Biochemist: The target is a bacterial cysteine-rich CPCC domain-containing protein: MKYTCPCCGYKTLEEEPPGTFDICSICFWEDDNVQFDDPDYEGGANEESLRQYQKAFLMRHVNQKLPDNNERDPNWIPLFEK

The starting nanobody, numbered sequentially along its chain, is: EVQLVESGGGLVQPGGSLRLSCTASGMDFWIIFMGWYRQAPGNQRELAATISLDGSTDYADSVKGRFTISRDKNTVYLQMNSLKPEDTAVYYCHLNALDRGLRAYEYWGQGTQVTVSS

Modelled complex:
Amino acid sequence: MKYTCPCCGYKTLEEEPPGTFDICSICFWEDDNVQFDDPDYEGGANEESLRQYQKAFLMRHVNQKLPDNNERDPNWIPLFEK
Amino acid sequence: EVQLVESGGGLVQPGGSLRLSCTASGMDFWIIFMGWYRQAPGNQRELAATISLDGSTDYADSVKGRFTISRDKNTVYLQMNSLKPEDTAVYYCHLNALDRGLRAYEYWGQGTQVTVSS
Repeated sequence: MKYTCPCCGYKTLEEEPPGTFDICSICFWEDDNVQFDDPDYEGGANEESLRQYQKAFLMRHVNQKLPDNNERDPNWIPLFEK
Repeated sequence: EVQLVESGGGLVQPGGSLRLSCTASGMDFWIIFMGWYRQAPGNQRELAATISLDGSTDYADSVKGRFTISRDKNTVYLQMNSLKPEDTAVYYCHLNALDRGLRAYEYWGQGTQVTVSS
């Protein structure tokens, strides 16, 4: 049973976020509850904020293939769409 | 279906200004890059300017300092100042997008003519 990464929407986390400190195997976001609660907070477990990291992931992905073998959460949406 | 609606082209004298706009509609996807390419007669289509999801911009050397790209949601603008005859081209709106399944798409506008002539 895997849980949705807040950054990329893939179900990669072993425990339910936020605050697990699990690292997503697809986008490498570390689940820091401070950065989850404040998506613009820089310098937590990740140098970039959640919002920044998410945009970087999407920009990278439009130019690169990612693995098809991981399940994605159909309800996940990026922060800029909210 | 996806539609790109371009406007703002026309005829202008050297030194003049034009503002192009392009609005994307009918989309079930996230726009990651938007921009403008241009093609003069007899030439290959070339990048003029792009703006990324994070707001960063990239310009062709030939237009730096004269053109400014900006974005508001699904609309991209190109402010063209100090226009020169060599800017005469068809300007194509261009975007790269991801759908909700993270599949990548590329869309082009139909083009708008910009003519810089005395």

Structural biologist: All structures and binding changes here are computed predictions, not measurements.

Biochemist: Is the L53I candidate predicted to lose affinity for the target?

Structural biologist: Yes, predicted affinity drops. L53, in the binder's CDR2, rests against target K55, L58, M59 and F80. Isoleucine keeps only K55 and M59, and binder W30 loses target W76 and E81. Branching nearer the backbone probably fits this patch less well. The starting design remains the parent.

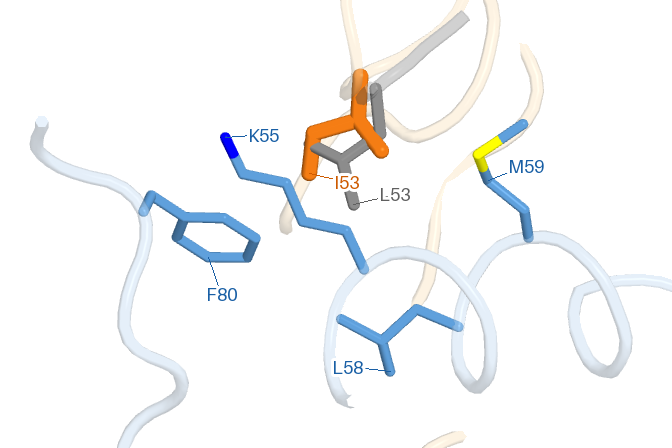
L53I beside target K55, L58, M59 and F80, with the old side chain gray, the new one orange and target residues blue. Dashes in these pictures mark polar contacts in a single prediction; only those that persist from model to model count as bonds in the text.

Biochemist: Quick check on L53F: predicted gain, loss, or wash?

Structural biologist: A loss. Phenylalanine reaches target K55, M59 and F80 but misses L58. Binder S52 and D54 also come off target M59, and W30 loses its hydrogen bond to target E81. The bulkier ring may nudge the loop aside.

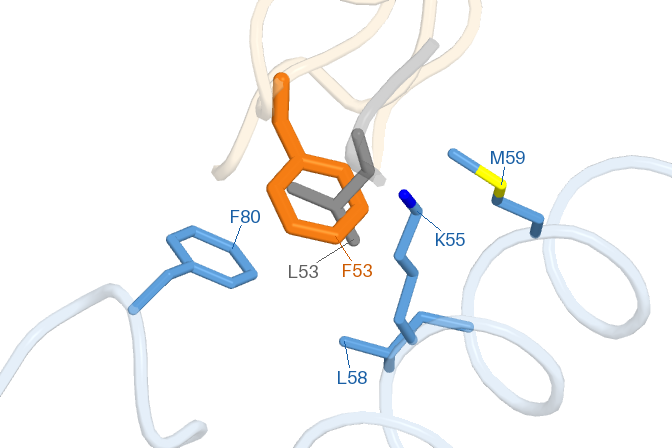
L53F with target K55, L58, M59 and F80.

Biochemist: Does L53K weaken the modelled interaction?

Structural biologist: Yes, severely, and no reliable binding arrangement emerges. Lysine would bring a positive charge into leucine's largely greasy site, next to the target's own K55, which is a plausible cause.

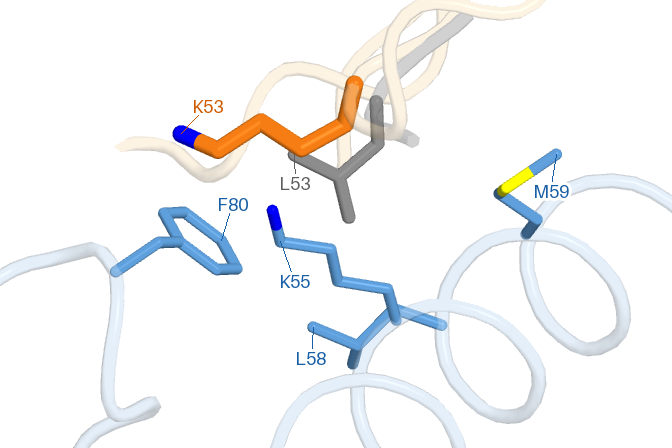
L53K laid onto the parent's pose, with target K55, L58, M59 and F80.

Biochemist: In your reading of the predictions, is F33L a gain or a loss?

Structural biologist: Seemingly a loss. The CDR1 phenylalanine lies against target M59 and V62, whereas leucine only grazes M59. Binder L53 also loses target K55 and L58, so the ring may both cover this helix and steady the neighbouring loop.

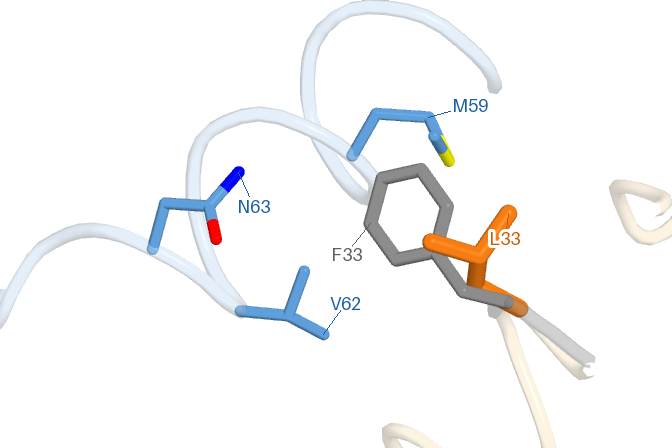
F33L with target M59, V62 and N63.

Biochemist: Is G101D predicted to bind more strongly or more weakly than the parent?

Structural biologist: More strongly, so it becomes the parent. This CDR3 position only brushes target R72, before and after, so contacts don't explain the gain. A negative charge near that arginine could help, as could a less flexible loop.

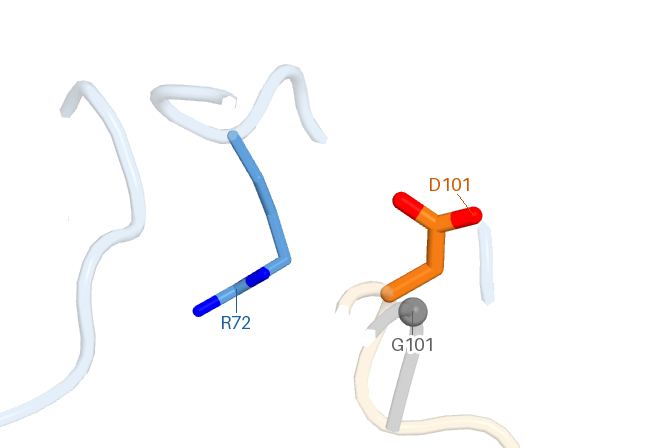
G101D with target R72.

Biochemist: Does S52E cost predicted affinity?

Structural biologist: Yes, it does. Glutamate keeps serine's contact with target M59 and adds a salt bridge to target K55, as does binder D54, while W30 picks up target I77. But binder L53 loses target K55 and L58, and W30 loses its hydrogen bond to E81. Those losses may outweigh the new charge pairs in this setting.

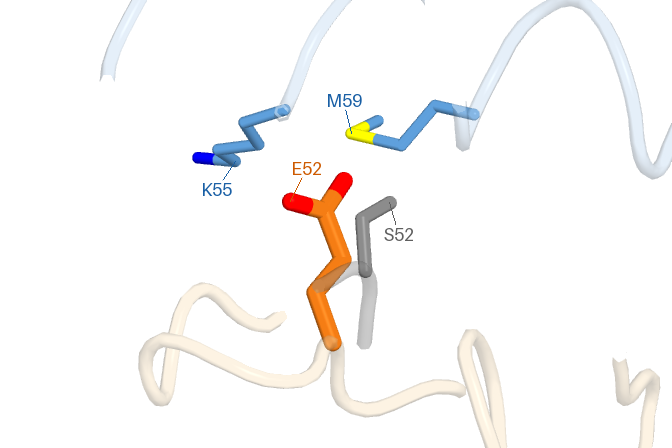
S52E with target K55 and M59.

Biochemist: L98H: gain, loss, or wash in the prediction?

Structural biologist: A large loss, with no dependable placement on the target. L98 in CDR3 nestles against target L58, H61 and V62. That mostly nonpolar surface probably suits leucine much better than a polar ring.

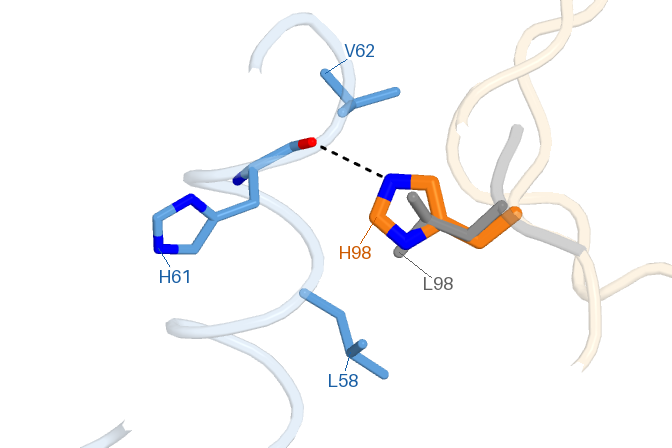
L98H with target L58, H61 and V62.

Biochemist: Is L53M expected to weaken the interaction?

Structural biologist: Yes, it weakens it. Methionine retains target L58, M59 and F80 but gives up K55. With isoleucine and phenylalanine also falling short, leucine's shape seems to matter as well as its greasiness.

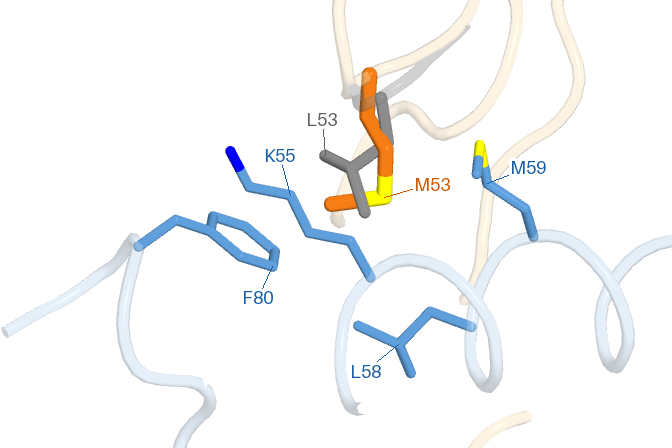
L53M with target K55, L58, M59 and F80.

Biochemist: How do you read the prediction for I32L, L53F, S56A and L102F together?

Structural biologist: As a large loss, leaving no trustworthy complex. In the parent, binder I32 covers target L58, M59 and V62, S56 skims M59, and L102 sits against Y10, F57, H61 and R72. Reshaping three hydrophobic contacts at once may spoil the fit. L53F already hurts alone, but the blame can't be apportioned.

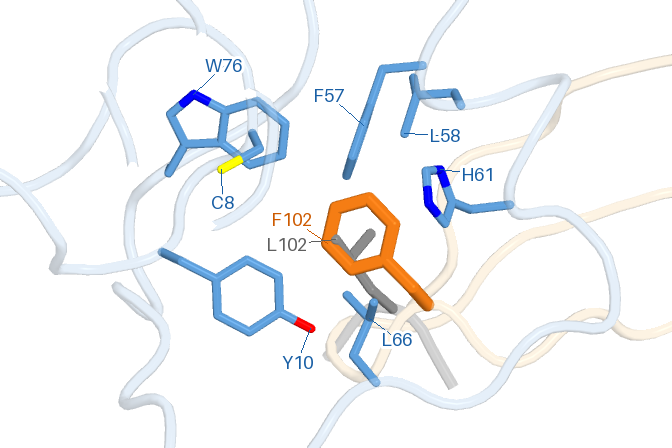
L102F with target residues including Y10, F57, H61 and W76.

Biochemist: Is R103E a stronger or weaker predicted binder than the parent?

Structural biologist: Neither, about on par. This CDR3 arginine has no consistent target contact, while glutamate forms a salt bridge with target K65. An exposed pair may gain little over contact with water. The parent stays.

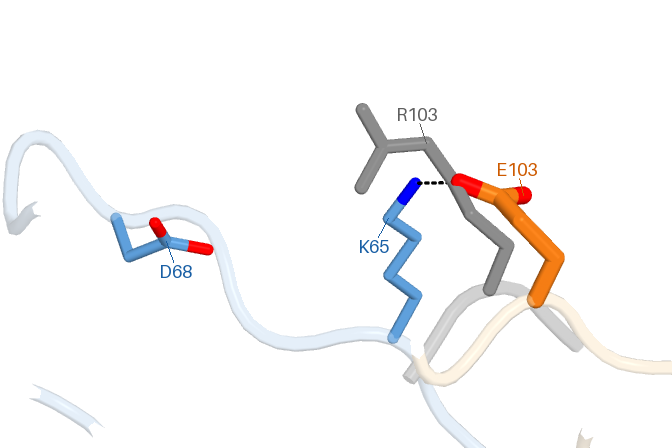
R103E with target K65 and D68.

Biochemist: Does R100D lose affinity in the prediction?

Structural biologist: No, it gains affinity and becomes the parent. This CDR3 position keeps its backbone hydrogen bond to target R72, and aspartate adds a salt bridge to target K82. Binder D28 and W30 also settle against K82, although W30 loses target W76 and its hydrogen bond to E81, and L102 loses target Y10. Acid probably suits a spot between two basic target residues.

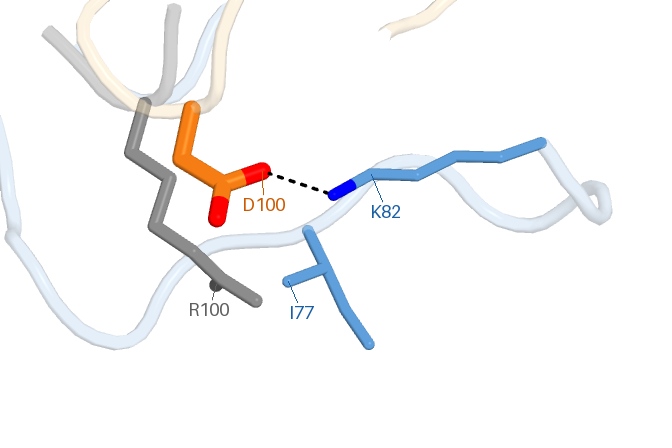
R100D with target I77 and K82.

Biochemist: What about D28E, W30Y, F33Y and D101K together: predicted gain, loss, or wash?

Structural biologist: A loss. In CDR1, E28 keeps the salt bridge to target K82 but no longer lies against it. Y30 retains tryptophan's partners and adds target E81, and Y33 adds a hydrogen bond to the target's M59 backbone. Binder L102 trades target F57 for L58. By now the parent's D101 has a salt bridge with target R72, which lysine removes. That is a reasonable suspect, though it isn't isolated.

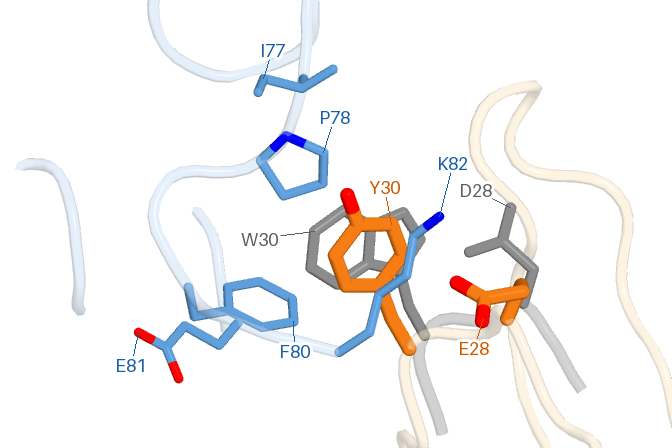
W30Y and D28E with target I77, P78, F80, E81 and K82.

Biochemist: Do F29D, W30F, A97T and A104S together weaken the modelled interaction?

Structural biologist: Yes, greatly, and the binder finds no convincing position. In the parent, W30 spans target P78, F80 and K82, with F29 just reaching K82. In CDR3, A104 rests on target V62 and A97 grazes it. A smaller ring and added polarity near that valine could both hurt, but their effects can't be separated.

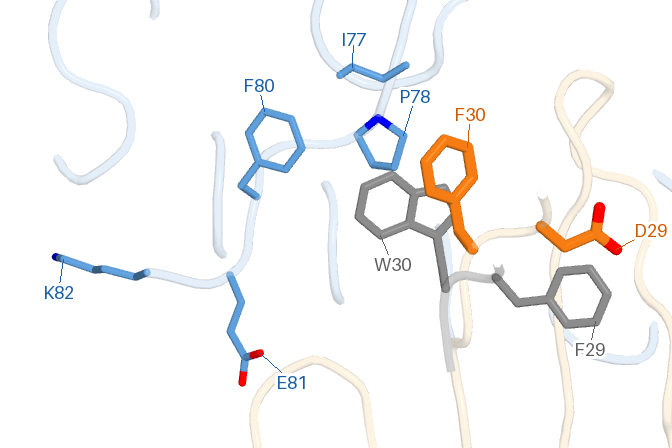
W30F and F29D with target I77, P78, F80, E81 and K82.

Biochemist: Do the predictions make D28Y a gain or a loss?

Structural biologist: Seemingly a loss. Aspartate lies against target K82 and forms a salt bridge with it, while tyrosine retains only the backbone hydrogen bond. Binder L102 also loses target F57. The negative charge appears useful here.

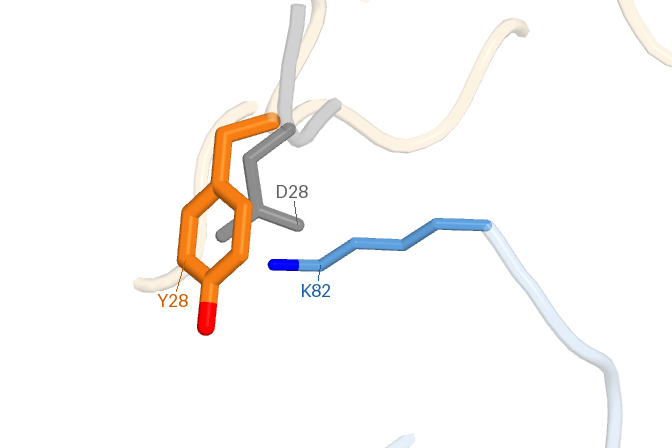
D28Y with target K82.

Biochemist: Is L102S predicted to be stronger or weaker than the parent?

Structural biologist: Far weaker, with no credible bound structure. Leucine tucks against target F57, H61 and R72, with a backbone hydrogen bond to H61. Serine could in principle make that bond, so the missing hydrophobic bulk is the likelier problem.

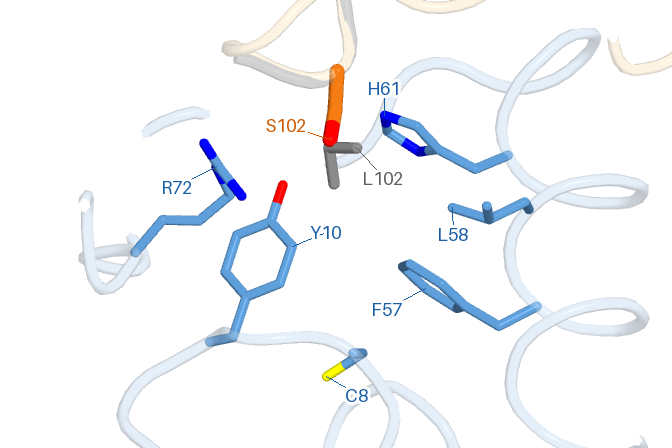
L102S laid onto the parent's pose, with target residues including Y10, F57, H61 and R72.

Biochemist: Does the candidate with S52E, S56D, N96D and A97V lose predicted affinity?

Structural biologist: No, it gains, and all four mutations carry forward. E52, D56 and the existing D54 now each form a salt bridge with target K55, although binder L53 and D54 lose target M59. In CDR3, D96 sits closer to target V62 than asparagine does, position 97 still only grazes it, and L102 gains target W76. The acidic cluster is an appealing explanation, but S52E alone is a loss in an earlier parent, and no single mutation can take the credit.

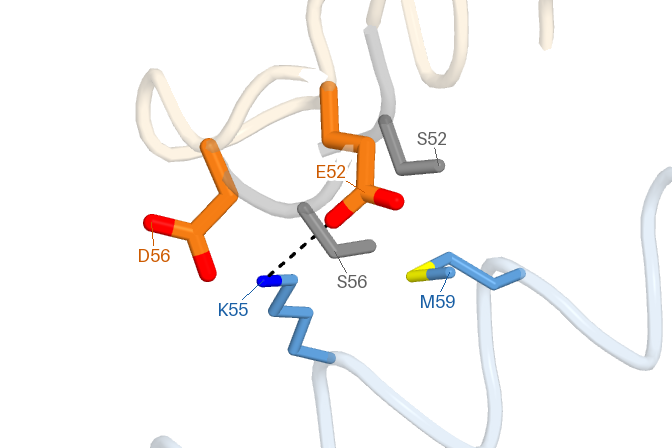
S52E and S56D with target K55 and M59.

Biochemist: And D54N: gain, loss, or wash, as computed?

Structural biologist: A large loss, and the docking becomes unreliable. Binder D54 lies against target K55 and pairs with its charge. Asparagine is nearly the same size but neutral, suggesting that this charge matters even with two other acids nearby.

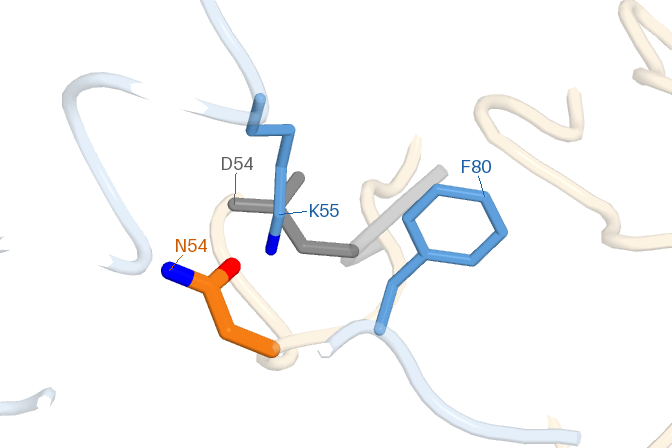
D54N with target K55 and F80.

Biochemist: Does R103E weaken the predicted interaction in the current parent?

Structural biologist: No, it is essentially unaffected. Again glutamate reaches target K65 where arginine has no stable partner, and again the salt bridge brings no clear benefit. The parent keeps R103.

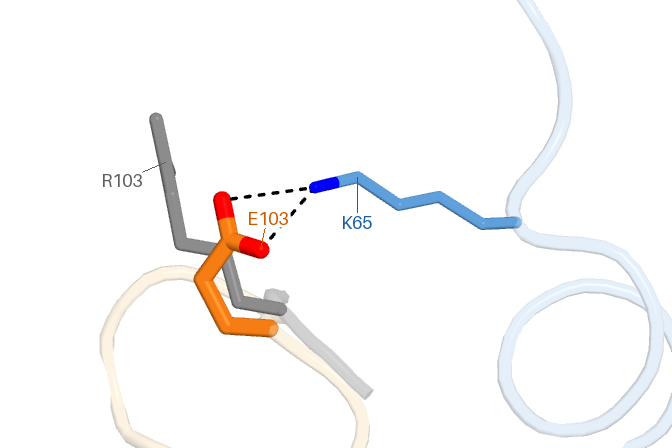
R103E with target K65.

Biochemist: Which design comes out best overall?

Structural biologist: The one carrying S52E, S56D, N96D, A97V, R100D and G101D. It is predicted to bind far better than the start, with a confidently modelled interface: EVQLVESGGGLVQPGGSLRLSCTASGMDFWIIFMGWYRQAPGNQRELAATIELDGDTDYADSVKGRFTISRDKNTVYLQMNSLKPEDTAVYYCHLDVLDDDLRAYEYWGQGTQVTVSS

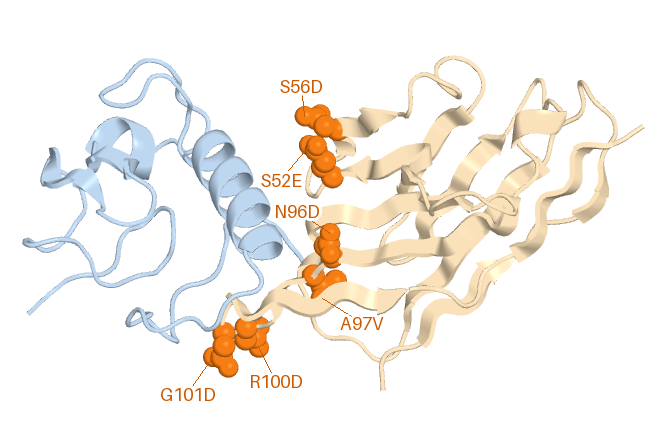
The whole final complex, with the target pale blue, the binder pale orange and side chains that differ from the start as orange spheres.

Biochemist: What does this target want from a binder?

Structural biologist: The predictions favor a closely fitted hydrophobic centre with acids around it. Binder I32, F33, L98 and A104 cover the target's helical patch of L58, M59, H61 and V62. L102 fits among target Y10, F57, H61, R72 and W76, while W30 and L53 meet target F80. Leucine is preferred over the alternatives tried at 53, 98 and 102, and phenylalanine over leucine at 33. I32, W30 and A104 change only in combinations, so their individual needs are less certain.

Around that centre, the predictions favor binder D28 and D100 facing target K82, D101 facing R72, and D54 facing K55, joined by E52 and D56 as part of their combination. They disfavor polar or charged replacements for those leucines and removal of the charge at 28 or 54. An extra salt bridge is not enough by itself: the one to target K65 makes no clear predicted difference, and one that comes at the cost of neighbouring contacts can accompany a net loss.